The target is a MarR family protein from Lactobacillales: MNNQEKQSEELFFLLKNLSNQMNLCFEKRTECSLTRYEIMHILAKKERVLQGDLQRALKIDPAAVTRHLKKLEEEKCIVRERNSQNNREVYVQITPIGLTRMQACQSKTVDTLEQVYQGITNEQRKELTGIVEKISQNISTIN

The starting design is a 73-residue minibinder: SVEAALERILEEAKDYGLLDELRQQARELLEVADGPNEEIVAVYERFMDANPNVTPKQRRAANRLALAVIASN

A model of the two together, with the target as the first chain:
Amino acid sequence: MNNQEKQSEELFFLLKNLSNQMNLCFEKRTECSLTRYEIMHILAKKERVLQGDLQRALKIDPAAVTRHLKKLEEEKCIVRERNSQNNREVYVQITPIGLTRMQACQSKTVDTLEQVYQGITNEQRKELTGIVEKISQNISTIN
Amino acid sequence: SVEAALERILEEAKDYGLLDELRQQARELLEVADGPNEEIVAVYERFMDANPNVTPKQRRAANRLALAVIASN
């Protein structure tokens, strides 16, 4: 393996480790799971969302999505409703309890992200976003 | 406005059943609209406790009413 190939592998590990750090940091700072916060954030934008669309947006294992939704449902933060026209489709909707919890996390989220991105300019953040989106798109095309 | 949003939700829900109960929830929500979210959630929970056999449509309407008030804050 040459130096460029080693650097590419190291970058890949760095991104994985950064994702782990972001999840742990977010949960410690906000007392909310980052994934469950993201789920509620998506649901807050629409009356209801297909569970399959949540799975595609979250880009994590479908079994993990199911476990997060079950936890949120147990806490009364969401309700699920099977589509009467298609039994394989399940709609997910945030409840008033869930929206209140998401909003309570939101102020701590803003504060946390301000610190996480400290010293990184808006231009650098936009450039990083484009790079990460390109990597994500490339991964999505691999069978 | 919050009032207009609640009226649109009630109009969409007019054939769901429990319309009088949904209207009462909306009135109670407006009374606490400027208060903490805990009071808004309490109105929603009273509706759900009073109506344990709601259909999915009725529950969705009750959700939407309370969510509209929370979102306006």

All structures and outcomes here are computed, and none has been tested experimentally. Residues belong to the binder unless marked as the target's.

The binder sits on the target through helices 3 and 4. V41, Y44, A66, L67 and I70 gather around target P96, with the last two also reaching target L99. N37 hydrogen-bonds to target Q103, and N63 to target Q93. R60 forms salt bridges with target E47 and E81 but lies near the positive charge of target R48. This design is the first incumbent, the running best against which a mutant is compared.

## Mutant 1

Y44F, E45K and I70L together come out behind in the prediction. F44 still touches target P96, L70 keeps target P96 and L99, and K45 settles against target I97, which E45 only grazes. The losses lie elsewhere, including the hydrogen bond from N63 to target Q93, so the substitutions may shift how the binder sits.

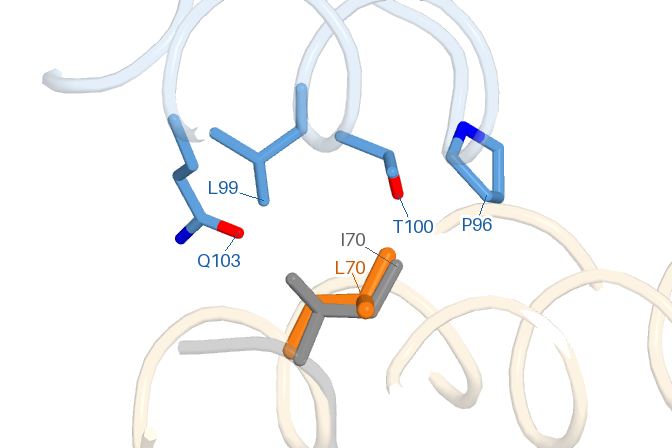
I70L beside target P96, L99, T100 and Q103, with the old side chain gray, the new one orange and target residues blue. Throughout, dashed lines are the polar contacts of just the one model drawn; the text follows the consensus of the predictions, so the two can differ.

## Mutant 2

With P56V and R60I, the modelled interface deteriorates. V56 rests on target E81 as the proline does. I60 touches that glutamate too, but cannot form the arginine's salt bridges to target E47 and E81. Their loss probably outweighs any relief from repulsion by target R48.

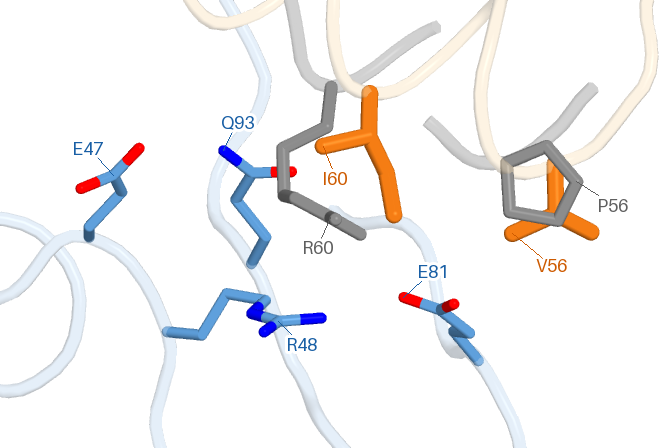
R60I and P56V with target E47, R48, E81 and Q93.

## Mutant 3

The pair R60G and L67Y is predicted to be damaging. The binder cannot be placed reliably, so its new contacts are unknown. Glycine removes the salt-bridging side chain and tends to loosen helices, while tyrosine may fit poorly where leucine lies against target I94, P96 and L99.

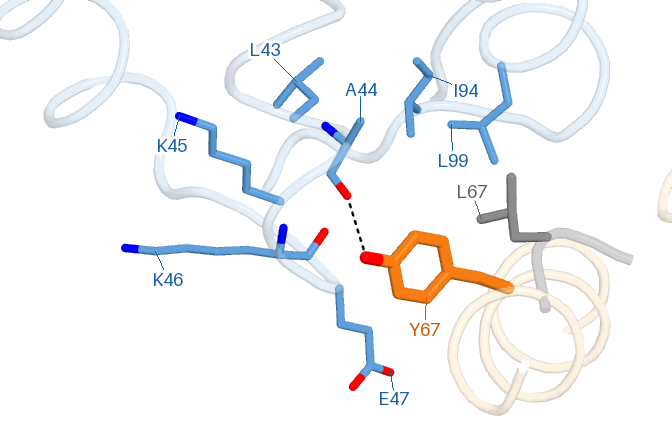
L67Y among target A44, E47, I94 and L99.

## Mutant 4

N63M with L67K comes out ahead in the prediction. M63 gives up the hydrogen bond to target Q93 but spreads across target V79, Q93, T95 and P96. K67 keeps the leucine's packing partners, adds target T95 and hydrogen-bonds to the backbone of target I94. Lysine plausibly suits this spot because its carbon chain packs while its tip reaches a carbonyl. Although R60 loses its salt bridge to target E47, both substitutions pass into the new incumbent.

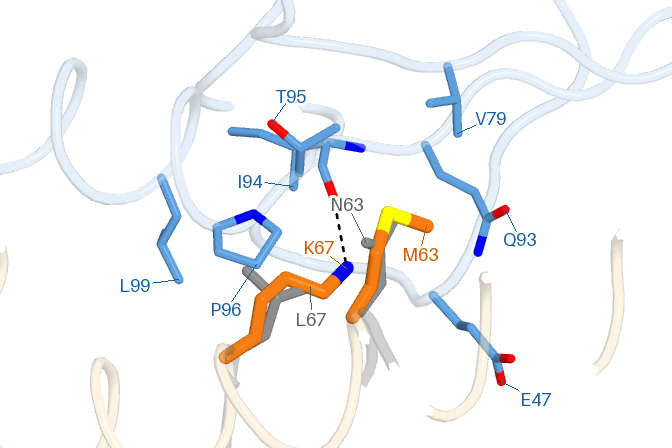
L67K and N63M with target V79, Q93, I94, T95, P96 and L99.

## Mutant 5

N37Q and K67R make the modelled interface deteriorate. Q37 reproduces the asparagine's contacts with target T100 and Q103. R67 adds hydrogen bonds to the backbone of target K46 and E47, but no longer lies against target T95, and V41 loses touch with target I97. The extra hydrogen bonds may not repay the altered packing.

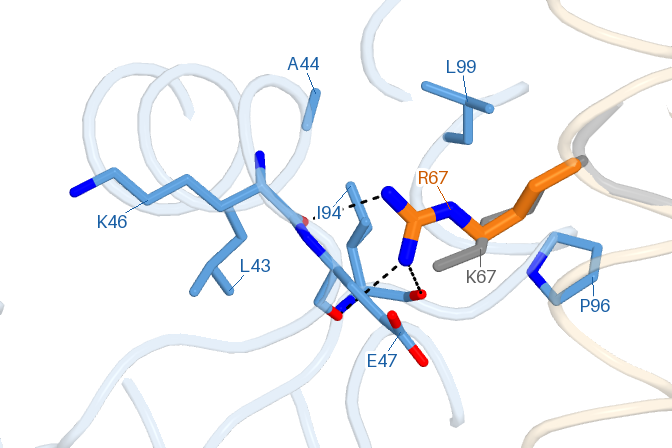
K67R with target K46, E47, I94, P96 and L99.

## Mutant 6

R60K plus K67E is predicted to be severely damaging. No dependable binding arrangement emerges. Glutamate cannot donate the hydrogen bond that K67 gives to the backbone of target I94, and it may be repelled by target E47. K60 keeps its positive charge, but its share of the damage cannot be separated.

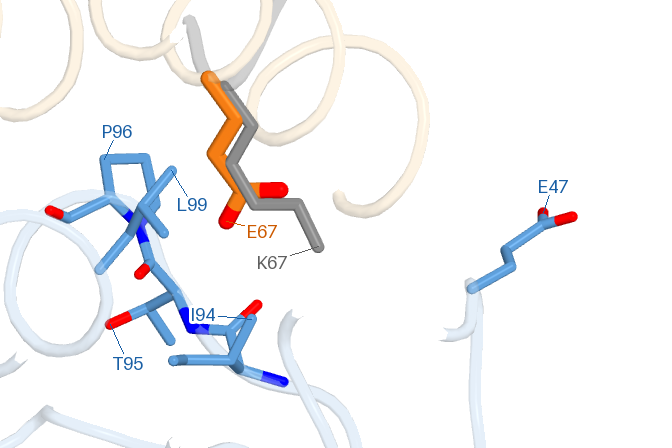
K67E near target E47, I94, T95, P96 and L99.

## Mutant 7

The combination of Y44H, R60Q and R64N comes out behind in the prediction. H44 stays on target P96, and N64 hydrogen-bonds to target E47, which R64 only brushes. Q60 also meets target E47, leaving behind the arginine's contact with target Q93 and its salt bridge to target E81. That lost charge pair is a plausible cost, as is E45 parting from target I97.

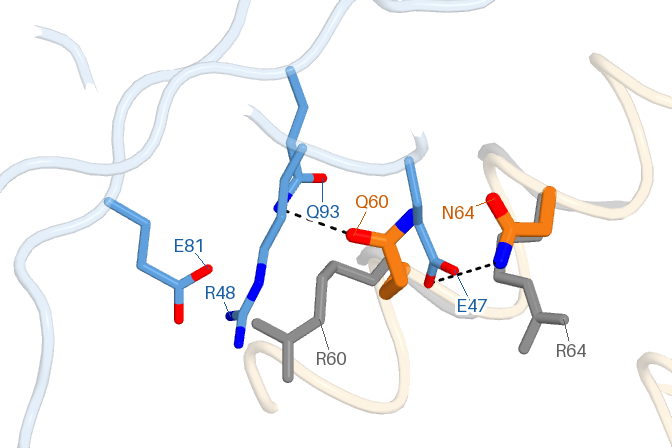
R60Q and R64N with target E47, R48, E81 and Q93.

## Mutant 8

Under L18G and A71F, the modelled interface deteriorates. F71 reaches target L99, where alanine makes no lasting contact, but K67 loses its packing against target I94 and T95. The ring may disturb the neighbouring lysine. Loop position 18 has no stable target contact in either form, so any effect of glycine is presumably on the binder's fold.

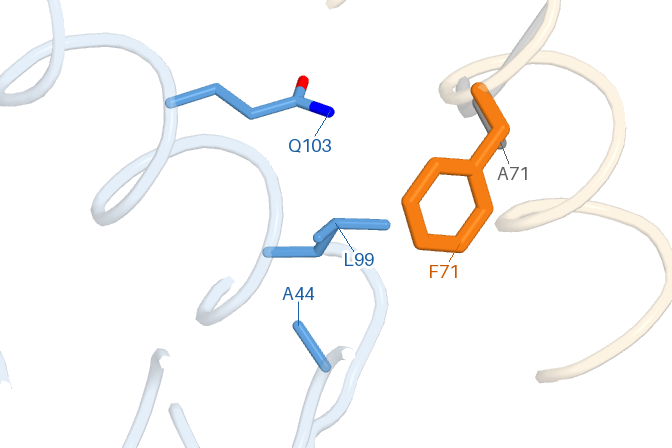
A71F beside target A44, L99 and Q103.

## Mutant 9

N37K and P56D are predicted to be advantageous. K37 retains the contact with target T100 and the hydrogen bond to target Q103. D56 lies more fully against target E81 than the proline does, bringing two negative charges together. Meanwhile V41 gains target T100 and R59 leaves target V79. These contacts do not clearly explain the gain. Both substitutions join the incumbent.

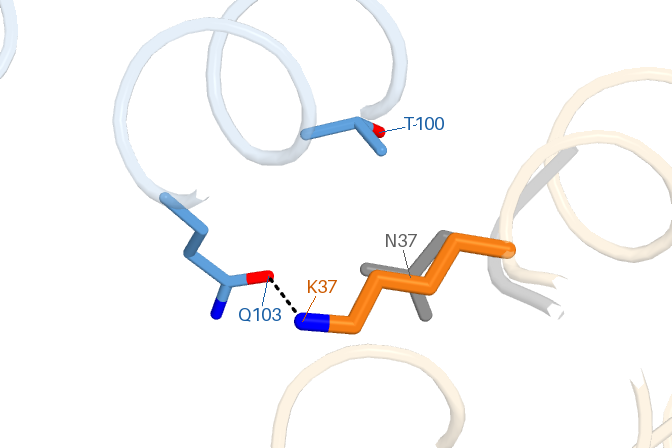
N37K beside target T100 and Q103.

## Mutant 10

With E39D, N51H and A71R, the modelled interface improves. Unlike alanine, R71 is long enough to lie along target L99 and hydrogen-bond to the backbone of target A44. R64 also gains a salt bridge to target E47, while V41 loses target T100. Positions 39 and 51 make no lasting target contact before or after, which makes R71 the likeliest contributor, though it is not tested alone. All three are carried forward.

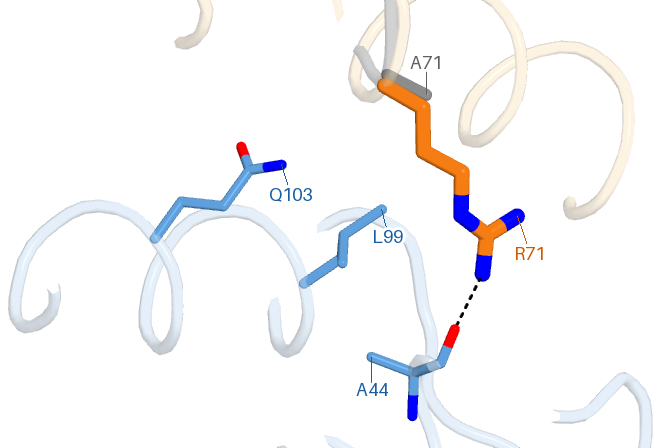
A71R beside target A44, L99 and Q103.

## Mutant 11

D56Y, M63V and I70N come out far behind in the prediction. The binder's position becomes uncertain. Valine is probably too short to cover the methionine's patch on target V79, Q93, T95 and P96, and asparagine puts a polar amide where I70 meets the nonpolar target P96 and L99. The bulk of Y56 near target E81 could also matter.

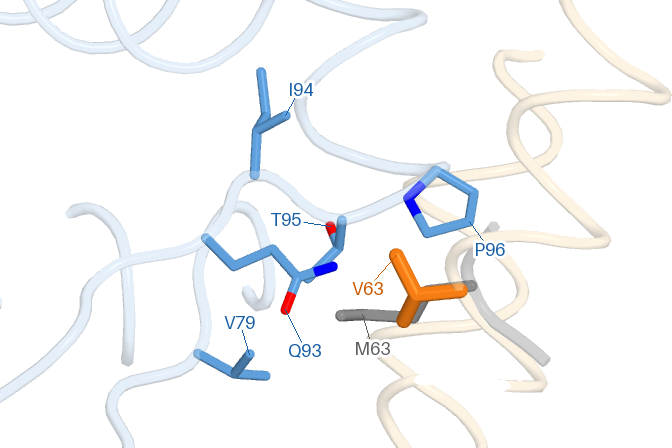
M63V laid onto the earlier design's pose, with target V79, Q93, T95 and P96.

## Mutant 12

Together, D39A and D56P are predicted to be highly damaging. The model finds no convincing placement, and the old contacts offer little explanation: D39 has no steady partner on the target, and D56 sits by the like-charged target E81. Earlier incumbents dock with P56, so the cause may be A39 or the changed sequence around the proline.

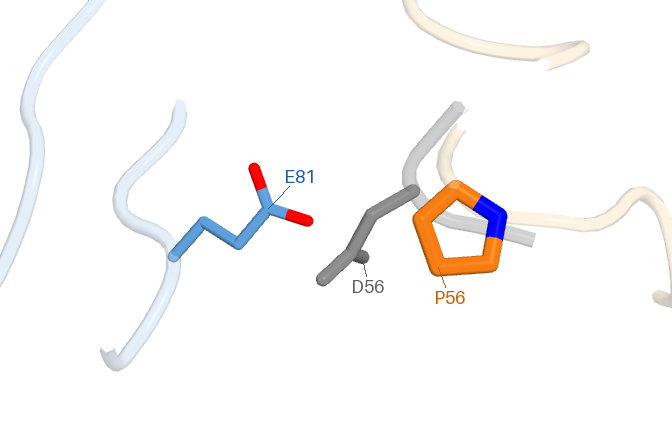
D56P beside target E81.

## Mutant 13

Y44I, R59V and R60N cause the modelled interface to deteriorate sharply. In the incumbent, both arginines form salt bridges with target E81, and Y44 rests on target P96. The mutant has no trustworthy pose, but removing both positive charges is a likely cost, perhaps compounded by losing the aromatic ring.

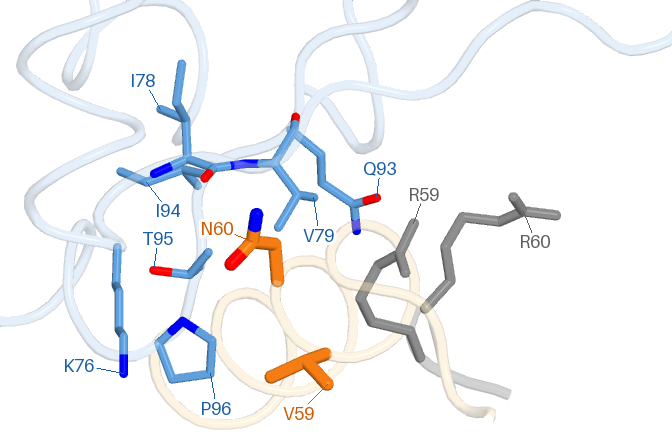
R60N and R59V laid onto the earlier design's pose, with target I78, V79, Q93 and T95.

## Mutant 14

The trio K37A, Y44E and K67R comes out far behind in the prediction. Its docking is too uncertain to read contacts from. Alanine cannot supply the hydrogen bond from K37 to target Q103, and glutamate would replace a ring with a charge against target P96. R67 appears in a second losing mutant, again alongside other changes.

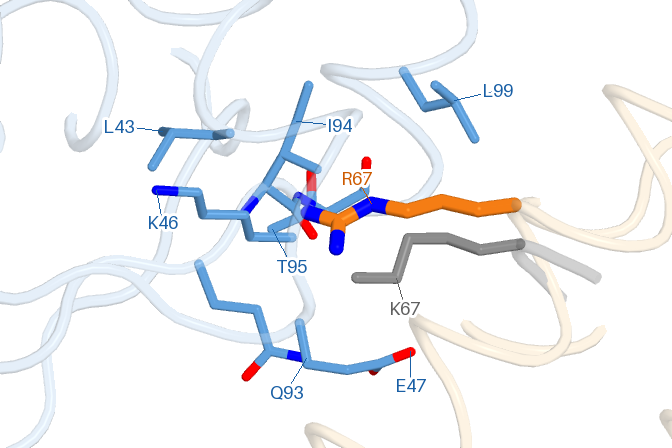
K67R laid onto the earlier design's pose, with target K46, E47, I94, T95 and L99.

## Mutant 15

D56Y, R60W and K67I are predicted to be strongly damaging. Much of the packing survives: Y56 touches target E81, W60 touches target Q93, and I67 keeps the lysine's packing partners. However, the salt bridge from position 60 to target E81 and the hydrogen bond to the backbone of target I94 disappear, and R71 comes off target L99. This suggests that hydrophobic contact cannot replace those polar links.

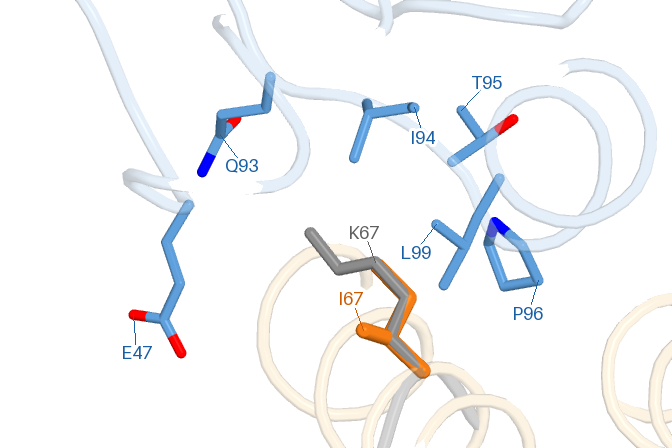
K67I with target I94, T95, P96 and L99.

## Mutant 16

With R59I, R64N and R71K, the modelled interface deteriorates greatly. K71 preserves the arginine's contacts with target A44 and L99. I59 loses the salt bridge to target E81, and N64 only skims target E47, with which R64 pairs. The two missing salt bridges are the most plausible explanation.

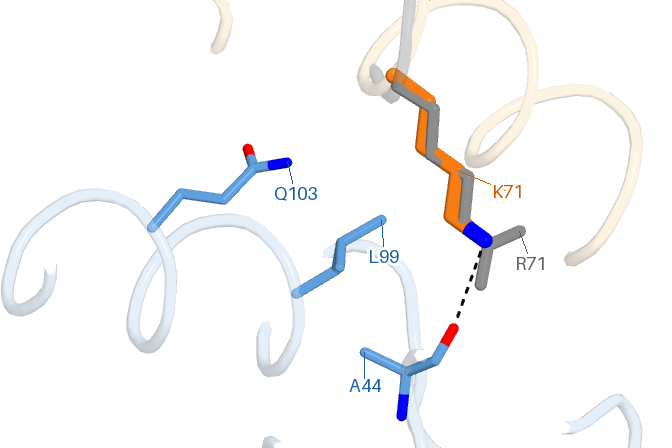
R71K beside target A44, L99 and Q103.

## The resulting design

The best design overall is mutant 10: SVEAALERILEEAKDYGLLDELRQQARELLEVADGPKEDIVAVYERFMDAHPNVTDKQRRAAMRLAKAVIRSN

It carries N37K, E39D, N51H, P56D, N63M, L67K and A71R. It comes out far ahead of the start in the prediction, with a confidently modelled interface.

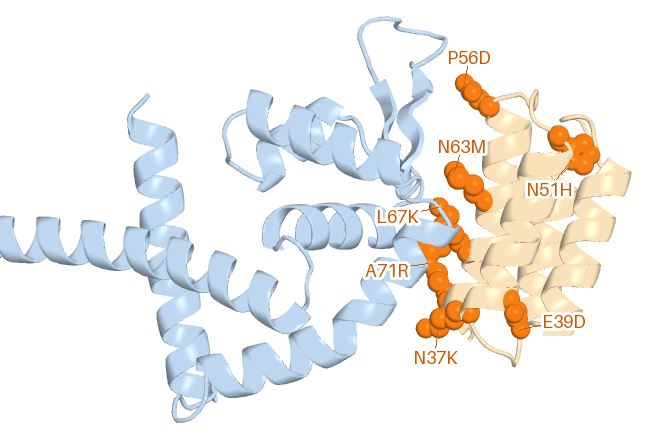
The whole final complex, with the target pale blue, the binder pale orange and the side chains that differ from the start as orange spheres.

The predictions favor a nonpolar centre around target P96 and L99, supplied by an aromatic Y44, a long, flexible M63, a small A66 and an aliphatic I70. Beside it they favor long side chains that both pack and donate hydrogen bonds: K67 to the backbone of target I94, R71 to the backbone of target A44, and K37 to target Q103. Along helix 4 they favor positive charge, with R59 and R60 facing target E81 and R64 facing target E47.

They disfavor removing those arginines, shortening residue 63, putting polar or acidic groups at 44 or 70, and replacing K67 with an acidic or purely hydrophobic residue. Even arginine at 67 appears only in mutants that fall behind. Because every mutant combines substitutions, these preferences for individual positions remain inferences.